Target, a DUF3786 domain-containing protein from Methanomassiliicoccales: MPCNPAYRQAILLAWDALSGISDEDLASASGGELRGRELVLRTVGKETIVDLADRCVTAPDMLGGGWGLATLHHLRGCLTWKRDDEWVSFDMLPSGRPFAEAFRQRALAPLAERYGKAPSALLNDAEALGGTPVEMGDAAIIVQAFPRLNILIAVWQGDDEVKGRAVMLFDSGGAQTLPAEDLAEVGISIAQALLSTDR

Starting binder, a nanobody (VHH) numbered sequentially along its chain: QVQLQESGGGLVQPGGSLRLSCAASGFTFSDHWMYWVRQAPEKGLEWVSTILKGDGKTYYADSVKGRFTVSRDNAKNTLYLQMNSLKPEDAAQYYCAKSNSNSPAFLFGYRGQGTQVTVSS

Here is the predicted structure of the unmutated complex.
Amino acid sequence: MPCNPAYRQAILLAWDALSGISDEDLASASGGELRGRELVLRTVGKETIVDLADRCVTAPDMLGGGWGLATLHHLRGCLTWKRDDEWVSFDMLPSGRPFAEAFRQRALAPLAERYGKAPSALLNDAEALGGTPVEMGDAAIIVQAFPRLNILIAVWQGDDEVKGRAVMLFDSGGAQTLPAEDLAEVGISIAQALLSTDR
Amino acid sequence: QVQLQESGGGLVQPGGSLRLSCAASGFTFSDHWMYWVRQAPEKGLEWVSTILKGDGKTYYADSVKGRFTVSRDNAKNTLYLQMNSLKPEDAAQYYCAKSNSNSPAFLFGYRGQGTQVTVSS
């Protein structure tokens, strides 16, 4: 499958950063499964397929074009991954502040607009992403971006006087595998996939 | 003080059925969302089903949708999972769970000892 040319230089650099790491070490670090030379990562109830022979990433169709590059950066970051059962907001991450406003505008505000008047719609839309309904706020879900990165989305209902609110939290261990810019792209891609779900 | 006790597991043939039960105590059962999760050997916990408090709306993992039915009896503080058309892939230790409202990262930390479901082909 052809790679997305929009990120060609960055993709080449990301593959070079993985050079010399065995398939088995990448699988162990990332929690992925090897199928021959393909490393398979569970992603939003589907699969991201990393073809280690052809150096190409195939993401689920509902995810944005930046998912492939984020996947490669995540694989590299997984080599030092440690479980951390805390949840963090994007702007609490190292280097997150320069991206926080774009993240709010492209992910959080649209989620609040879509779900703030009827939070239960989030629980229904989550099915398309393999999301787990969980008890937080008026509605919440956990979505698996990768085996080592989970994302929690929660919404609170608004009314005529107070607008609804949405938050997105990242598991702290997984969040540390990515630079803040990539983590923003991952979160935005998942938010946009939810917003594009046919209702 | 939260206690969850699963039962009803066993050995079945593919295509068979089992009904799991979960007896709950130490909290106000009717005020909480309840979950079924499962764990196959050497795998992480997998979410199976959620049932909400109140109207009891249910949600299922794609792998079990149409085959499993979660229900609750608030008068008996009991959660159920009816499992039909069982497949070898369903073999796992099954746990009922409740959320820790203060820490989403430990969502399934309140769970019982589990009950084993084995599907022999």

All structures and binding outcomes here are computed predictions, and none comes from an experiment.

## Candidate 1: A105->D

Binding to the target under A105->D is predicted to be impaired. In the starting design, A105 of CDR3 rests against target D85, E86 and W87. The aspartate variant has no reliable pose, but a carboxylate beside these acidic residues would plausibly be repelled. The starting design remains the current lead.

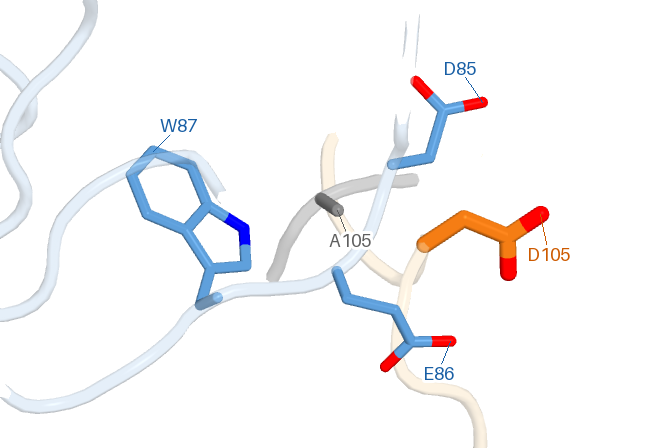
A105->D laid onto the earlier pose, with the old side chain gray, the new one orange and target D85, E86 and W87 blue. Throughout, dashed lines are the polar contacts of just the one model drawn; the description keeps to bonds found in a majority of the models.

## Candidate 2: W33->R, Y35->W, K53->Y

Versus the current lead, the combination of W33->R, Y35->W and K53->Y is predicted to bind worse. In CDR1, W33 covers target P133, V134 and E135, while Y35 touches V134 and hydrogen-bonds to the E135 backbone. K53 of CDR2 only grazes E135. The variant cannot be placed with confidence. Losing the W33 ring or the Y35 hydroxyl could be costly, but the effects are not separable here.

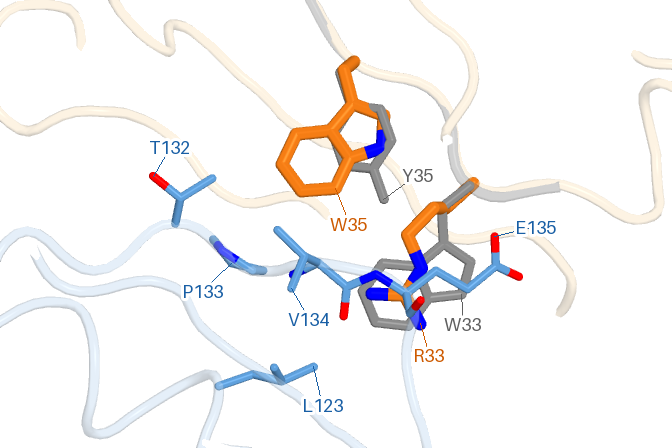
W33->R and Y35->W overlaid on the earlier pose, near target L123 and T132 through E135.

## Candidate 3: N102->D

Here's my read on N102->D: probably no real difference in predicted affinity. Neither asparagine nor aspartate makes a lasting target contact from this CDR3 position, which may be why the added charge is tolerated. The mutation is not carried forward.

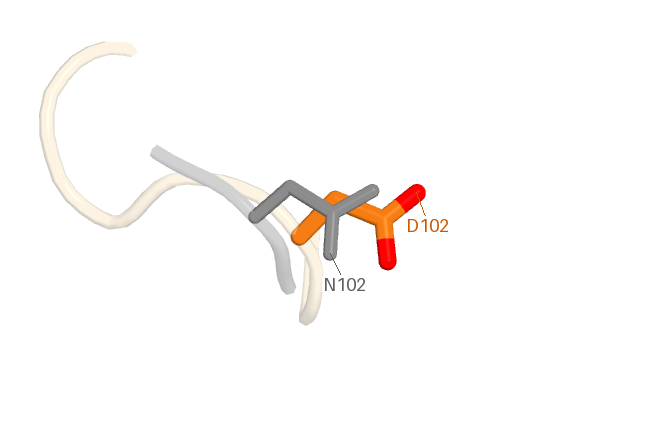
N102->D, with no target residue close enough to draw.

## Candidate 4: K53->H, Y59->M, P104->Y

Together, K53->H, Y59->M and P104->Y likely make the nanobody a looser binder than the current lead, as modelled. Beforehand, binder K53 brushes target E135, Y59 of CDR2 lies against target L123 and P133, and P104 of CDR3 meets target W87 and M136. No dependable pose emerges afterward. Removing the flat ring at 59 or replacing the compact, rigid proline could each disturb the fit.

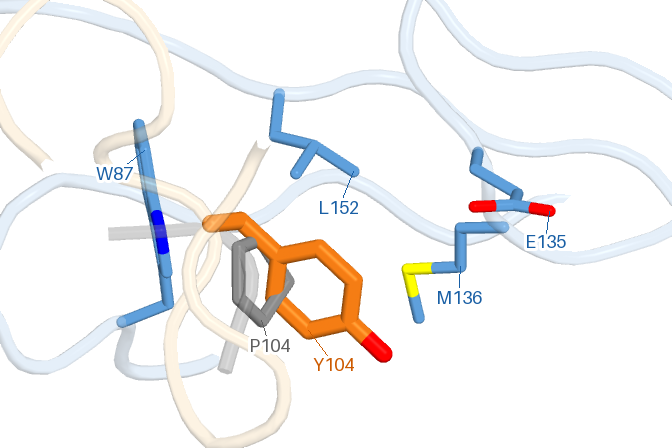
P104->Y beside target W87, E135, M136 and L152.

## Candidate 5: W33->I, T50->L, P104->I

With W33->I, T50->L and P104->I, the binder may well bind less avidly, according to the prediction. These aliphatic residues replace the indole lying over target P133 to E135, the CDR2 threonine that hydrogen-bonds to the P133 backbone, and the proline against target W87 and M136. Their own contacts are uncertain. I infer that hydrophobicity alone does not ensure a fit, though no single mutation can take the blame.

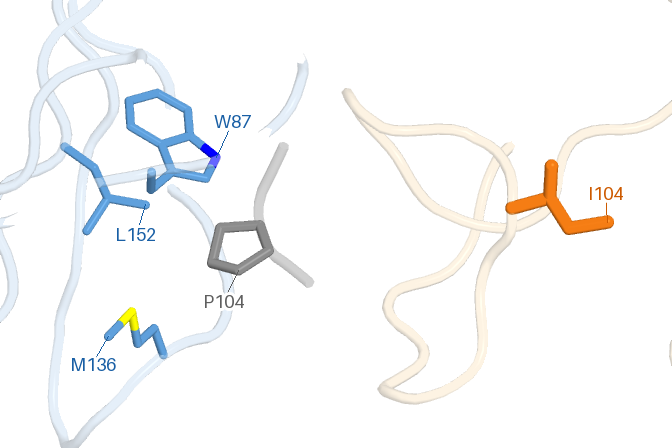
P104->I superimposed on the earlier pose, with target W87, M136 and L152.

## Candidate 6: L107->I

With L107->I in place, the binder roughly matches the current lead in predicted binding. L107 of CDR3 sits against the hydrophobic target residues V134 and I142. Isoleucine has the same size and nonpolar character, which could explain the tie, although the pose is too uncertain to show whether those contacts survive. The lead keeps leucine.

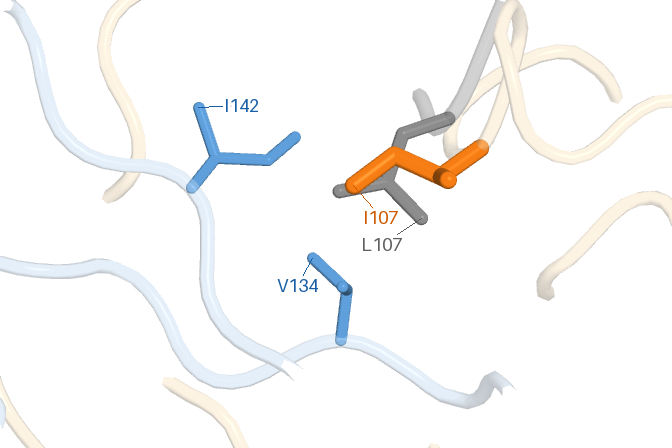
L107->I next to target V134 and I142.

## Candidate 7: F108->L

Predicted binding under F108->L is impaired. F108 of CDR3 only skims target T132, and the leucine variant has no trustworthy placement. So faint a contact does not explain the loss. The ring might help support the binder's own loop, but that is conjecture.

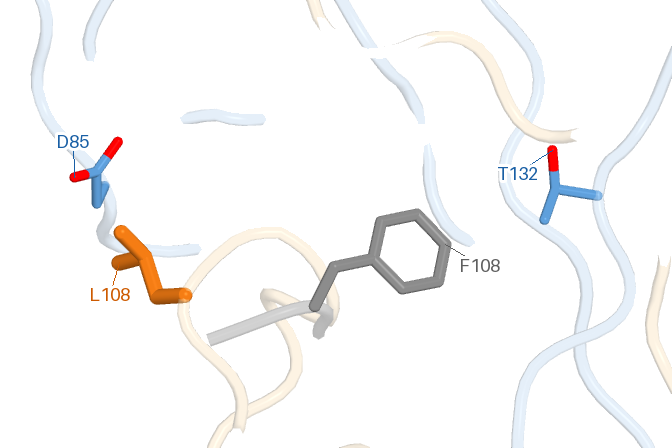
F108->L laid onto the earlier pose, with target D85 and T132.

## Candidate 8: Y59->I

Versus the current lead, Y59->I binds worse in the prediction. The tyrosine lies against target L123 and P133, whereas the isoleucine's contacts are unresolved. Aromatic faces often pair well with proline rings, and a shorter, branched side chain may fail to cover the same patch. This also makes Y59->M a plausible contributor to the loss in candidate 4.

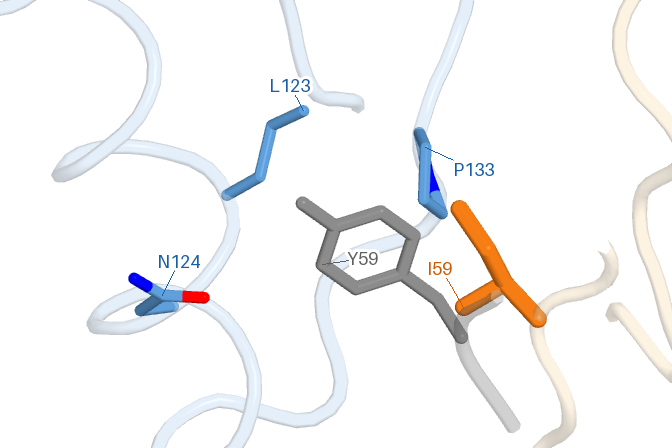
Y59->I with target L123, N124 and P133.

## Candidate 9: A105->D, F106->G, L107->G

My read on A105->D, F106->G and L107->G is a probable loss in computed affinity. In the lead's CDR3, A105 touches target D85 to W87, F106 meets target D85, and L107 reaches target V134 and I142. The variant settles into no clear pose. A105->D is already unfavorable alone, so the glycines need not be responsible, although they remove packing surface and may loosen the loop.

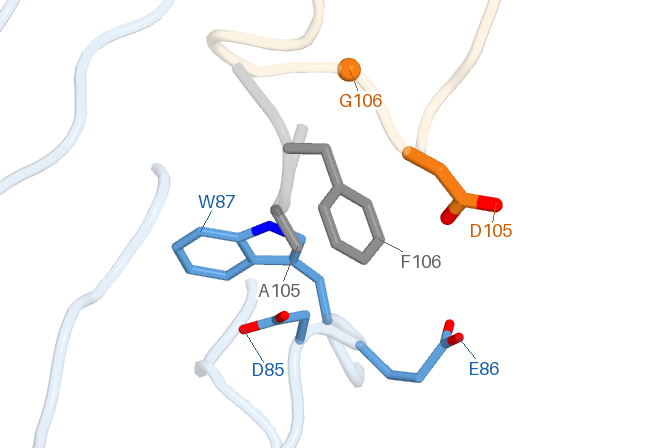
A105->D and F106->G overlaid on the earlier pose, beside target D85, E86 and W87.

## Candidate 10: K53->E

K53->E is expected to make the nanobody a looser binder than the current lead. Binder K53 has only marginal contact with target E135, but charges act over a distance. Reversing the charge probably turns attraction into repulsion, though there is no firm pose to confirm it. The starting design is still the lead.

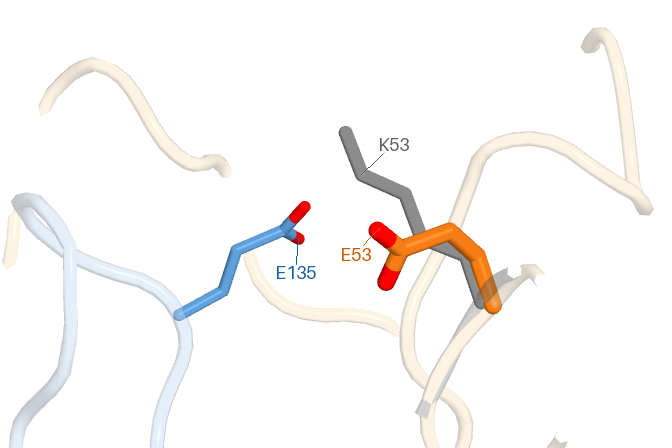
K53->E near target E135.

## Candidate 11: T50->V

With T50->V, the modelled binder may well hold the target more avidly. Valine is close to threonine in shape and stays against target P133, but cannot hydrogen-bond to its backbone. Elsewhere, binder K53 gains a salt bridge with target E135. Binder Y35 leaves target V134 and moves its hydrogen bond from the backbone of E135 to that of P133, while binder K57 loses its bond to target N124.

The gain may come from this wider rearrangement as much as from valine itself. T50->V is carried forward in the new lead.

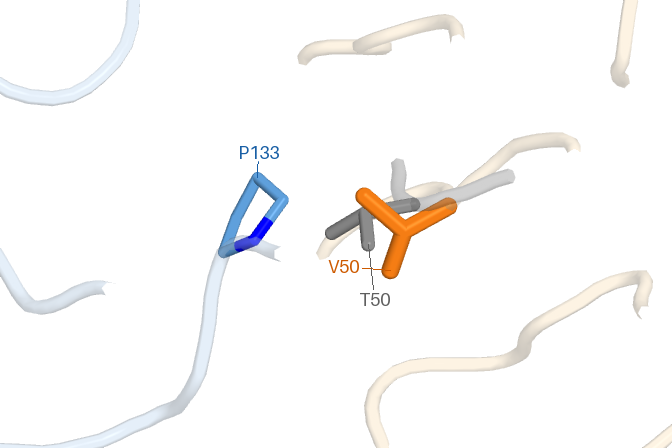
T50->V against target P133.

## Candidate 12: S99->N

With S99->N in place, the binder is predicted to underperform the current lead. In that lead, S99 of CDR3 makes only glancing contact with target E135. The larger amide may crowd the space around this glutamate, but the variant's pose is unreliable and the contacts do not settle the cause. Serine stays.

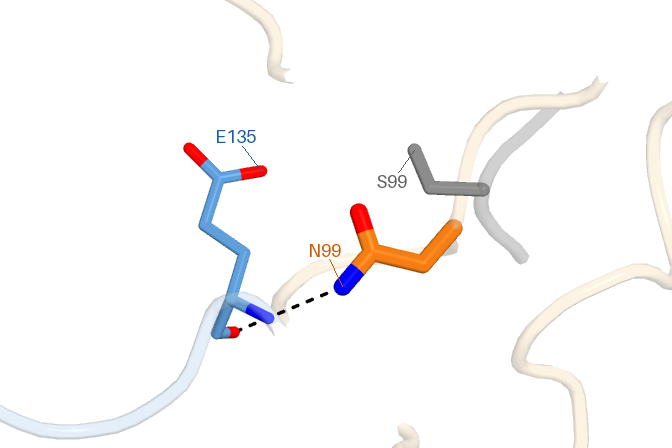
S99->N beside target E135.

## Candidate 13: V50->T, F106->I, L107->N

Binding under V50->T, F106->I and L107->N is predicted to be greatly improved. In the V50 lead, neither F106 nor L107 holds a steady target contact. Now I106 nestles against target D85, W87, N150 and D171, while N107 just brushes D85.

The restored T50 again hydrogen-bonds to the target P133 backbone. Binder Y35 trades its bond to P133 for the original one to the E135 backbone and returns to V134, and binder W33 gains a backbone hydrogen bond with target E135.

Since valine beats threonine at 50 in the earlier background, I suspect the CDR3 changes matter most, with isoleucine fitting a site that phenylalanine does not. No candidate isolates that effect. All three mutations pass into the new lead.

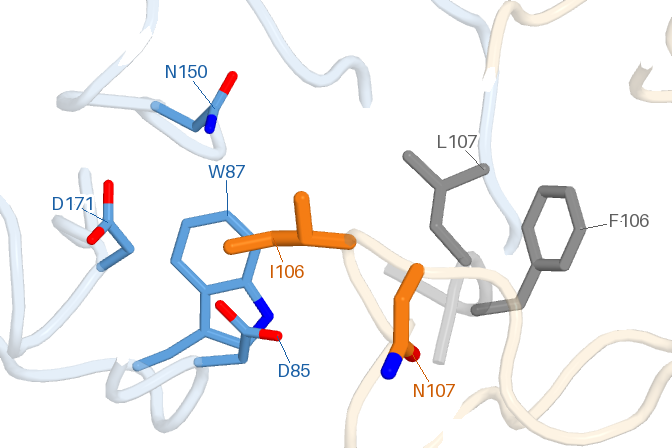
F106->I and L107->N, with the old binder laid onto the new pose, among target D85, W87, N150 and D171.

## Candidate 14: S101->P

Versus the current lead, S101->P is computed to bind better. Both serine and proline at this CDR3 position lean on target E135, so no new partner explains the gain. Proline restricts the backbone and may hold the loop nearer its bound shape. The mutation joins the lead.

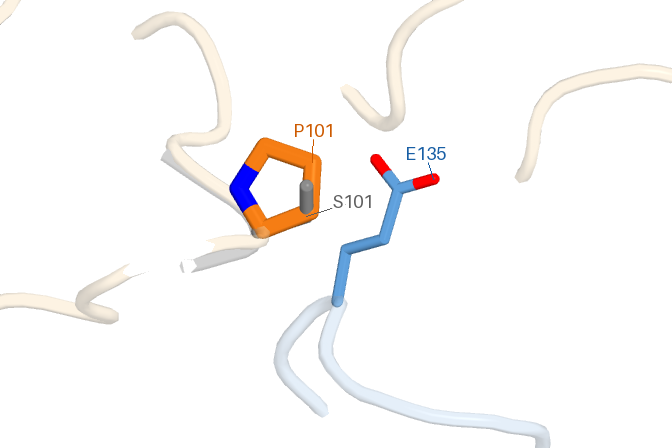
S101->P next to target E135.

## Candidate 15: Y35->F

Here's my read on Y35->F: probably a large loss in predicted affinity. Binder Y35 rests on target V134 and hydrogen-bonds to the E135 backbone. Phenylalanine keeps the ring but lacks the hydroxyl, and the variant yields no convincing pose. So large an effect from one hydroxyl suggests that its hydrogen bond anchors the interface. The lead keeps tyrosine.

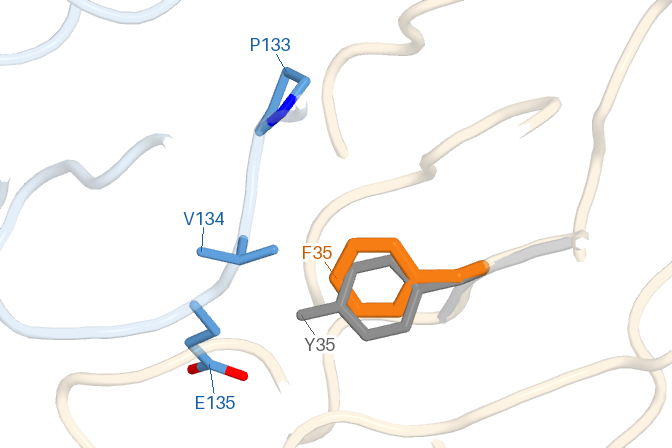
Y35->F superimposed on the earlier pose, with target P133, V134 and E135.

## Candidate 16: W33->K

W33->K likely makes the modelled nanobody a far looser binder than the current lead. W33 spreads across target L123, P133, V134 and E135 and shares a backbone hydrogen bond with E135. The lysine variant cannot be placed reliably. A positive charge might seem suited to the nearby glutamate, but a thin, flexible chain probably cannot replace the broad indole surface. Tryptophan stays.

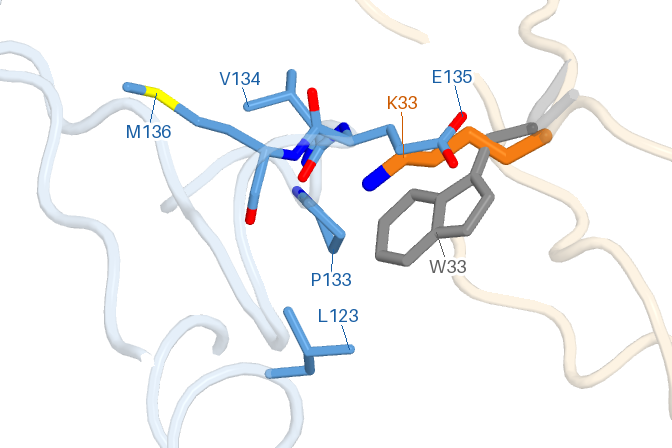
W33->K laid onto the earlier pose, near target L123 and P133 through M136.

## Final design

The best design overall is candidate 14, which differs from the start by F106->I, L107->N and S101->P, with position 50 back at threonine. It is predicted to bind far better than the start, and its interface is modelled with confidence.

Final sequence: QVQLQESGGGLVQPGGSLRLSCAASGFTFSDHWMYWVRQAPEKGLEWVSTILKGDGKTYYADSVKGRFTVSRDNAKNTLYLQMNSLKPEDAAQYYCAKSNPNSPAINFGYRGQGTQVTVSS

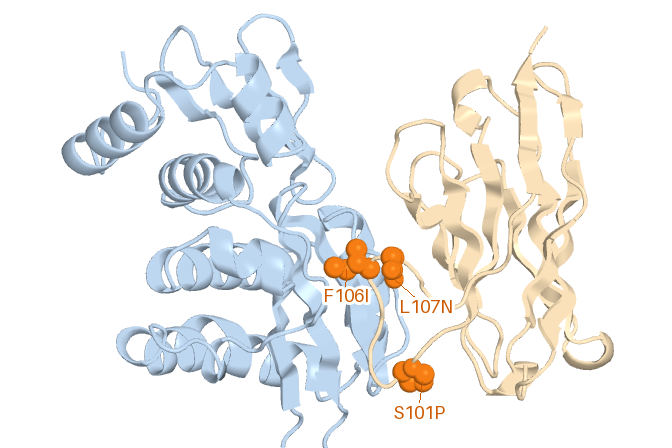
The final complex, with the target pale blue, the binder pale orange and the side chains that differ from the start as orange spheres.

## What the predictions favor

The predictions favor a binder that covers the target loop from T132 to M136 with aromatic side chains and hydrogen-bonds to its backbone. The clearest needs are tryptophan at binder position 33 and tyrosine, with its hydroxyl, at 35. Binder W47, T50 and Y59 also gather around target P133, with tyrosine preferred over isoleucine at 59. Position 50 takes a small branched residue: valine does better in the starting background, while the best design uses threonine.

Around target E135, the favored binder has a positive K53 for a salt bridge, a small S99 for a hydrogen bond and a rigid P101. Further along CDR3, P104 touches target V134, M136 and L152 and makes a backbone hydrogen bond with W87. The branched, nonpolar I106 occupies the site formed by target D85, W87, N150 and D171, though its benefit is seen only alongside N107 and T50. Binder K57 and K65 add polar links to target N124 and E127, respectively, but are untested by mutation.

The predictions argue against acidic residues at binder positions 53 and 105, which start out near target carboxylates. They also disfavor asparagine at 99, leucine at 108 and, most strongly, losing the W33 ring or the Y35 hydroxyl.